Engineer: The target is a DUF2203 domain-containing protein from Terriglobia: MPRYFNLLEAEKLLPEVERLLRALIQAKEDYEANEAELSQINQRIALAGGMTPPRERIGQLRNRKDAAGRVLKTAFDQVREIGCQVKDLDTGLIDFPTLYRGKEVYLCWKLGENGIGYWHHVEDGFRGRRPIDSEFLANHRGEE

The starting nanobody, numbered sequentially: EVQLVESGGGLVQAGGSLRLSCVASGITSDLDAMAWYRQPPGNERDWVATIILKFAMYADSVKGRFTVSRDNAKNTLYLQMNSLEPEDTATYYCWDYDRKIWGQGTLVTVSS

Modelled complex:
């Protein structure tokens, strides 16, 4: 069942969402770093005409990559279970569904911003976000 | 009700290419977190690739040969398979992490 947030509810959840989002982004970076090193090792082996593979190092990198992948999947699932949407893993963009004048819109937060200061129509996205003002606050609501 | 339907499987010679599609019907939101799995004949289902938003991860056995992608406007997940080998022979399934549903599968047979 879809969940709608008012601003106060979303603000209360933001510390947990931020923690999960930072874990998600860190896991993505960890995955990329281990994969890049594995790629470099494979390239050196190919160029060296069949040098003995560093099996222990490859095993360690593969294990760390796989662990990072699991953390990434878990953190993504946990953010979605709260009821908000991750929209960009590189910049850390989060949307919370809310109702404005009876229609679904999104409270918009980007990693590093102090609190939730913006909203946007579904079709507008981050680039079309608007400052939260008194008119919005008077006409938006979450679930009961 | 949400359903996933795979297509694009078939018989292909080693070294060839196939593109699999997984079309989602009945969905009300994007396909943000999706995966491909495969089940070789007589074996368990193995993870192939995962895509979360724009970020893709691959099993070591397919990295560099397979590419997962998604078109949310068409509610479709893709798997581009290049340089196919006989060990890629399997029934391929798509998986939706958010909705926790499987597709019906599409058979890929790679002959030598």

Analyst: All structures and binding effects here are computational estimates, untested by experiment.

Engineer: What does T50D/M57W do?

Analyst: It is predicted to bind much worse, with no reliable pose. Originally, binder T50 and M57 both rest against the target's K73, and M57 also meets its Y31. Burying a charge or fitting a bulky ring there may be costly. The starting sequence remains the working design.

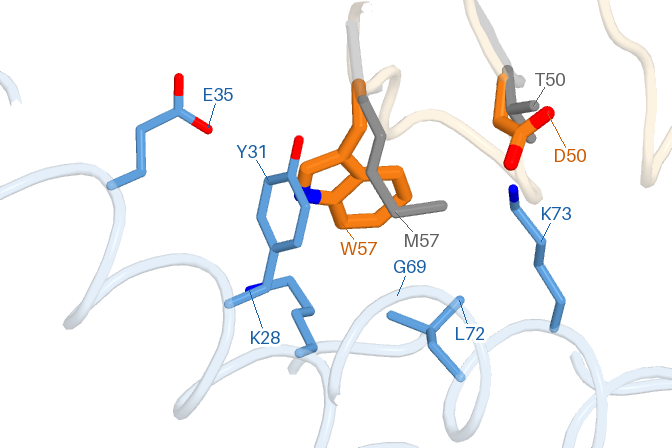
T50D/M57W on the earlier pose near target Y31 and K73, with old side chains gray, new ones orange and target residues blue. Here and below, any dashes link polar atoms that lie close in one sampled model; the text goes by what most predictions agree on, which may be fewer bonds.

Engineer: And D32Y/I52K/L53I?

Analyst: Predicted binding is far worse, and the placement is uncertain. Binder D32 had paired with target R80, while I52 and L53 flanked target F76. Losing that salt bridge could hurt, as could putting lysine on a hydrophobic patch beside target K73.

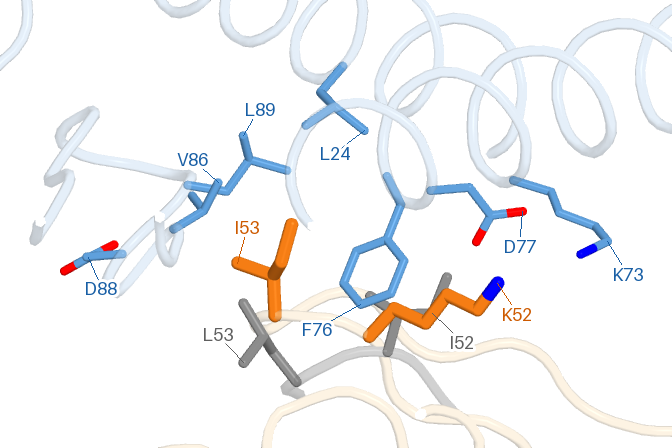
I52K and L53I near target K73, F76 and L89.

Engineer: What about D32G/D98L?

Analyst: Predicted binding is essentially unchanged, so the working design stays. Both salt bridges to target R80 disappear: G32 only grazes it, and L98 leans against it. Removing the repulsion between binder D98 and target D77 may compensate.

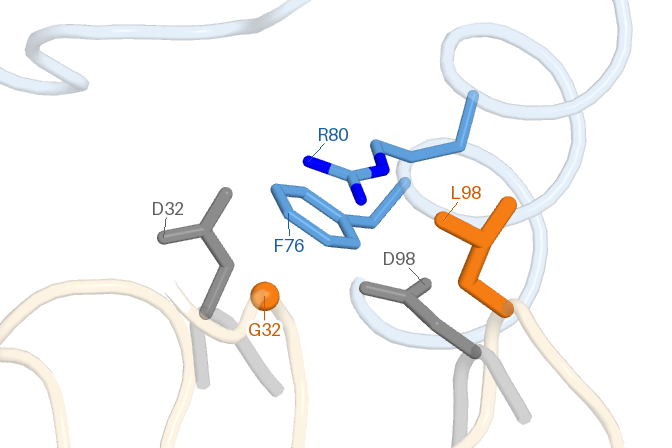
D32G/D98L beside target F76 and R80.

Engineer: How does L53I/D98R fare?

Analyst: It is predicted to bind better and becomes the working design. I53 keeps the target's F76 and L89 but gives up its V86 and K87. R98 lies against target R80 despite their like charges, and the repulsion with target D77 is gone. That relief may help, but neither edit is isolated.

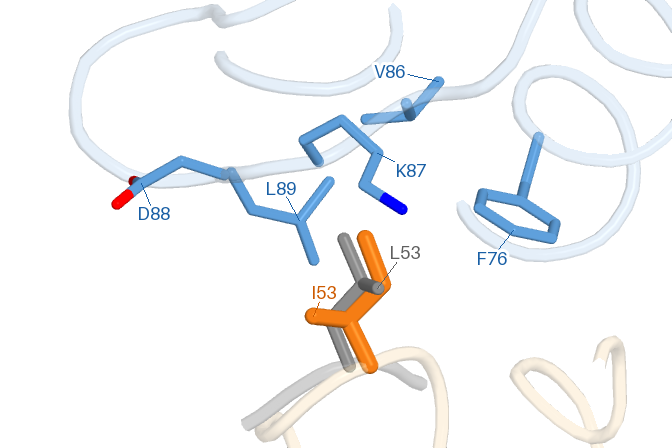
L53I among target F76, V86, K87 and L89.

Engineer: What happens with I52Q/M57A?

Analyst: The pair is predicted to destabilize the complex severely, leaving no dependable pose. Binder I52 had covered target F76, and M57 had reached target Y31 and K73. A polar glutamine and a short alanine probably sacrifice that nonpolar packing.

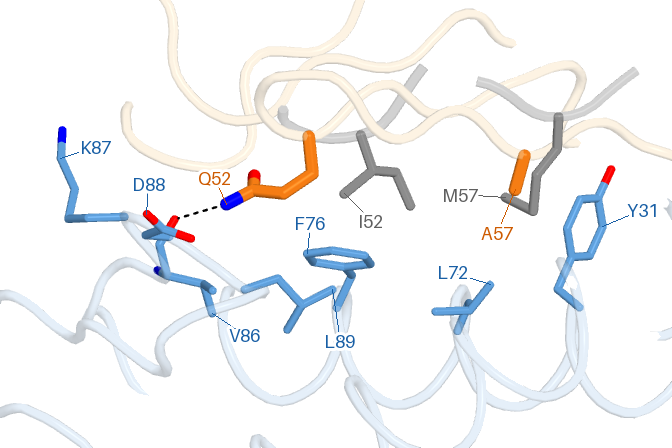
I52Q/M57A near target Y31, L72 and F76.

Engineer: And M57K/R98D?

Analyst: This design is predicted to bind far worse, and its position is unresolved. Lysine would bring a positive charge where methionine touched target K73. R98D merely restores the starting residue, which makes M57K the likelier cause.

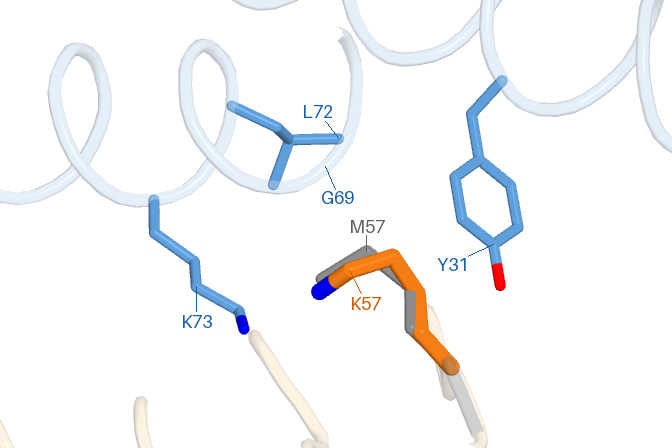
M57K on the earlier pose near target Y31 and K73.

Engineer: What comes of D30E/D32N/I53L?

Analyst: It is predicted to bind about as well, and is not carried forward. Binder position 30 makes no lasting contact either way. L53 regains target V86 and K87, while N32 has less contact with target F76 than D32 did, so the effects may cancel.

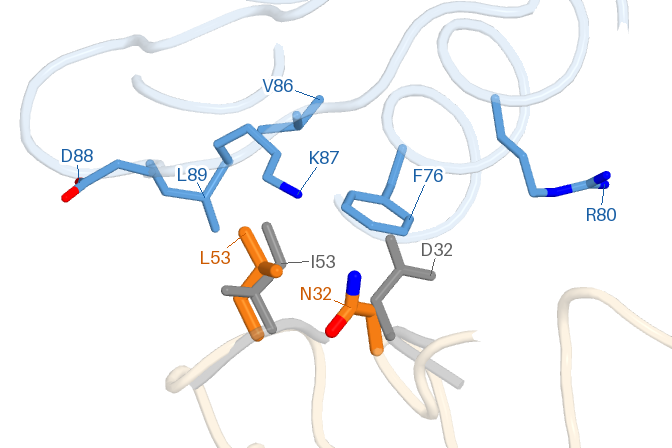
D32N and I53L near target F76, V86 and K87.

Engineer: And I53L/M57N?

Analyst: Much worse binding is predicted, without a trustworthy pose. Leucine at binder position 53 was just tolerated, so suspicion falls on asparagine, which is shorter and more polar than the methionine spanning target Y31 and K73.

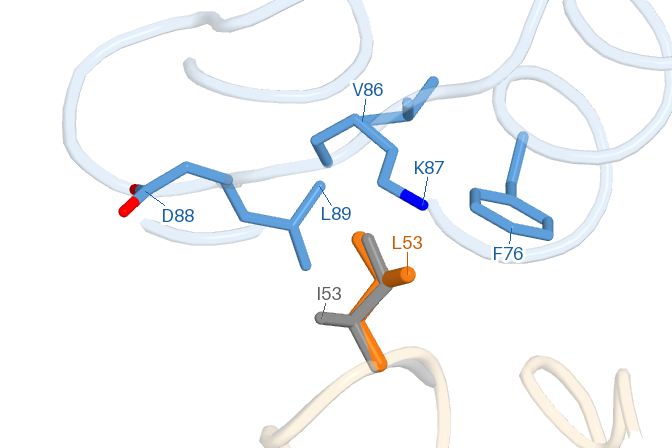
I53L on the earlier pose near target F76, V86 and L89.

Engineer: What does D30N/I53V/Y97T give?

Analyst: It is predicted to stabilize the complex, and takes over as the working design. T97 hydrogen-bonds to target R80, whereas Y97 only brushed target K73. V53 trades the target's F76 for its V86 and keeps its L89, and N30 lightly touches target K87. The hydrogen bond is a plausible contributor, though the three edits share the credit.

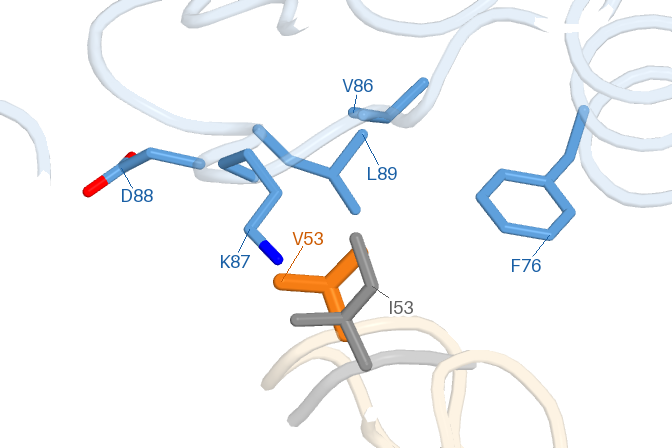
I53V beside target F76, V86 and L89.

Engineer: How about A33F/I52L/V53L?

Analyst: This one is predicted to bind worse. Binder F33 adds target K73 to its contact with target F76, L52 loses that same lysine, and L53 spreads onto target F76 and D88. The added contacts don't explain the decline, though crowding around the target's F76 might.

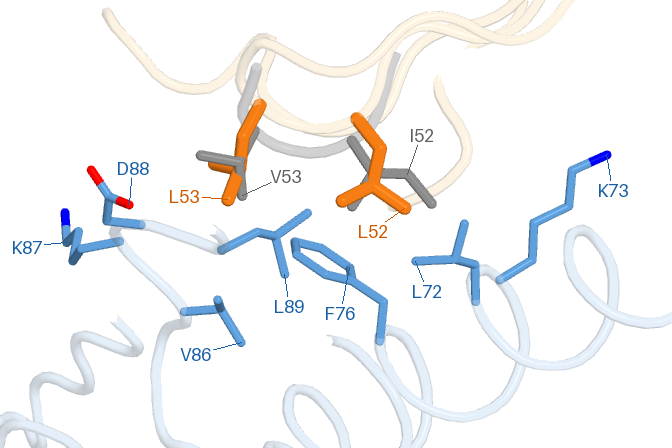
I52L and V53L near target K73, F76 and L89.

Engineer: And T50D/F55A/T97E?

Analyst: Strong destabilization is predicted, with no settled pose. Binder F55 had lain across the target's K28, Y31, E32 and L72, a surface alanine cannot cover. The acids also replace threonines that met target K73 and R80, so opposite charges alone seem insufficient.

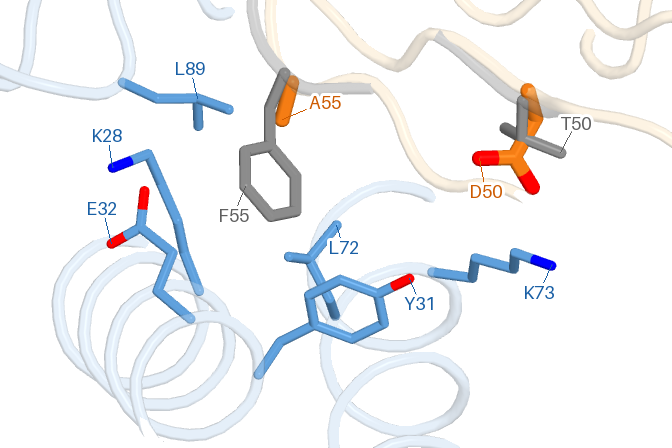
T50D and F55A on the earlier pose near target Y31, L72 and K73.

Engineer: What about D32F/I52P?

Analyst: It is predicted to bind much worse, and cannot be placed reliably. Phenylalanine cannot keep D32's salt bridge to target R80. Proline may distort the binder's CDR2, where I52 sits against target K73 and F76.

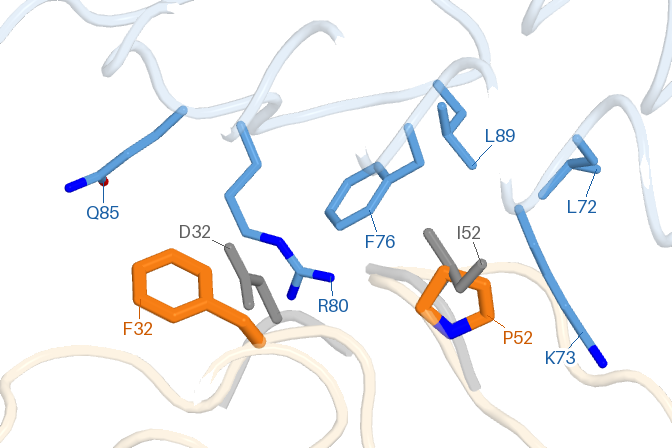
D32F/I52P on the earlier pose near target K73, F76 and R80.

Engineer: How does N30I/V53L/F55V do?

Analyst: Predicted binding is far worse. V55 retains target K28 and L72 but no longer reaches target Y31 or E32. Binder M57 loses target K73, T97 loses its hydrogen bond, and I30 makes no steady contact. L53 gains target F76 and binder K54 pairs with target D88, apparently without compensating. Removing the ring may loosen the wider interface.

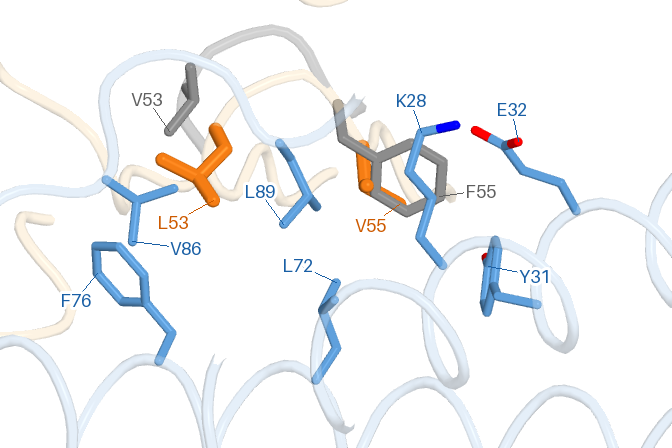
V53L and F55V near target Y31, E32, L72 and F76.

Engineer: And D32W/T97I?

Analyst: These edits are predicted to destabilize the complex greatly, and no clear pose emerges. Nonpolar side chains replace both polar partners of target R80, presumably removing the salt bridge and hydrogen bond together. Tryptophan may also crowd target F76.

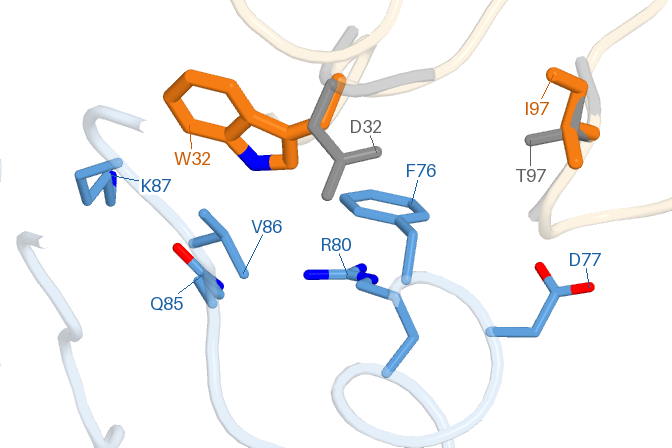
D32W/T97I near target F76, D77 and R80.

Engineer: What does A33F/M57N/R98D do?

Analyst: The design is predicted to bind far worse, with its orientation in doubt. It enlarges a small residue against target F76, shortens the one meeting target Y31 and K73, and returns an acid near target D77. Each could contribute.

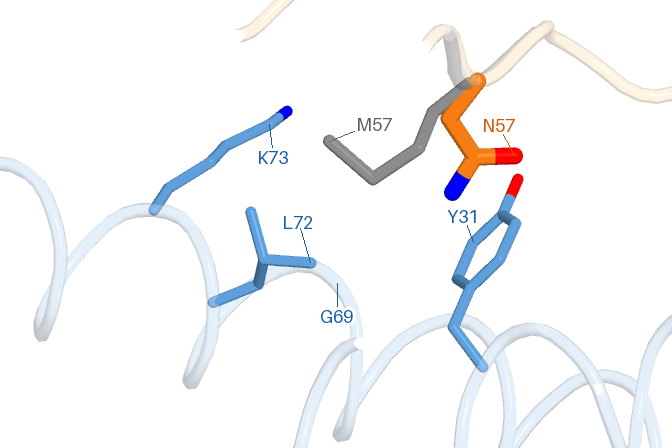
M57N on the earlier pose near target Y31 and K73.

Engineer: And T50W/V53F/F55I?

Analyst: Binding is predicted to be much worse, with no credible placement. Large rings replace compact residues facing target K73, V86 and L89, while the ring against target Y31 goes. All the replacements are hydrophobic, which suggests shape matters too.

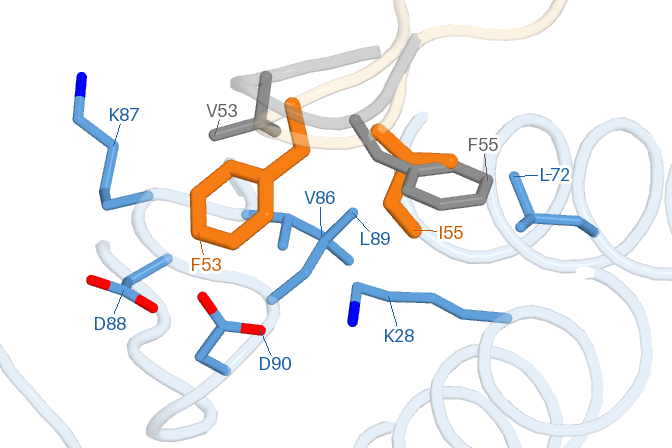
V53F and F55I on the earlier pose near target L72, V86 and L89.

Engineer: What about D32K/V53M/F55M?

Analyst: A large loss of complex stability is predicted, and the pose is indeterminate. Lysine would repel target R80 where aspartate attracted it. Flexible methionines may also fit less well than valine against target V86 and phenylalanine against target Y31.

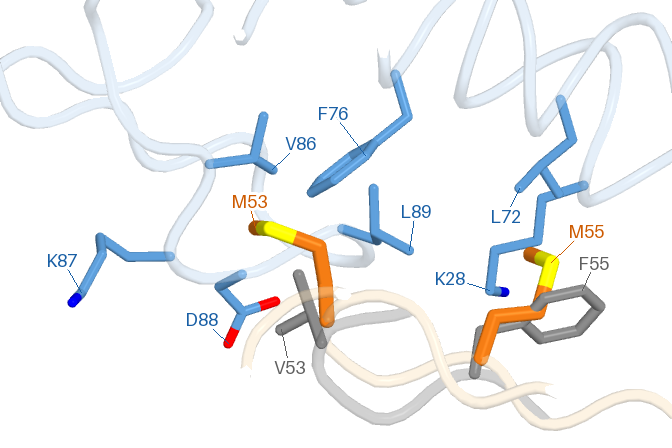
V53M and F55M on the earlier pose near target L72, V86 and L89.

Engineer: And F55Y/T97F?

Analyst: It is predicted to bind far worse, without a convincing pose. F97 cannot reproduce threonine's side-chain hydrogen bond to target R80. Y55 keeps a ring but adds a hydroxyl that may not fit by target Y31 and L72. Either could be responsible.

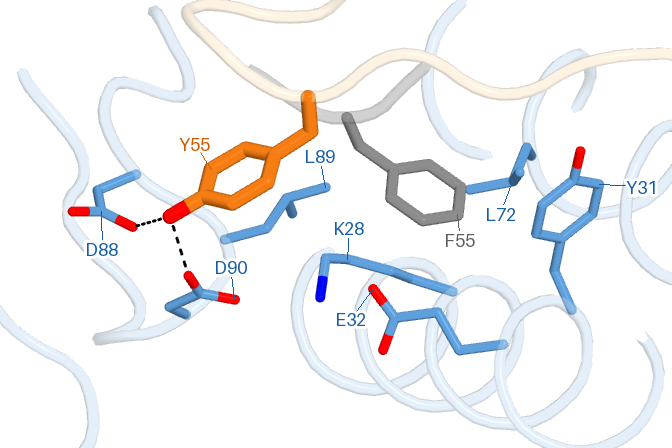
F55Y near target K28, Y31, E32 and L72.

Engineer: Which design is best overall?

Analyst: The one carrying D30N/L53V/Y97T/D98R relative to the start. It is predicted to bind far better than the original, with a confidently modeled interface: EVQLVESGGGLVQAGGSLRLSCVASGITSNLDAMAWYRQPPGNERDWVATIIVKFAMYADSVKGRFTVSRDNAKNTLYLQMNSLEPEDTATYYCWDTRRKIWGQGTLVTVSS

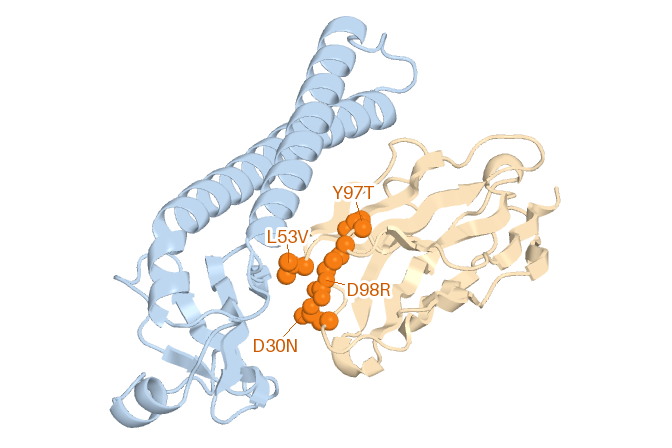
The final complex, with the target pale blue, the binder pale orange and changed side chains as orange spheres.

Engineer: What does this target want from a binder?

Analyst: The predictions favor a closely fitted, largely nonpolar CDR2: F55 across target K28, Y31, E32 and L72, M57 against target Y31 and K73, and I52 against target K73 and F76. Compact residues suit the neighboring sites, with binder A33 at target F76, T50 at target K73, and V53 at target V86 and L89, though position 53 also accommodates isoleucine or leucine.

At target R80, the favored arrangement is a salt bridge from binder D32, which can be spared in some combinations, a hydrogen bond from T97, and packing from R98. Binder framework residues D60 and K63, never edited, form salt bridges with target R62/K65 and E35, respectively.

The predictions disfavor replacing binder I52, F55 or M57, adding bulky rings at 32, 33, 50 or 53, losing the small polar residue at 97, and placing an acid near target D77. Since every design combines edits, these preferences remain inferences.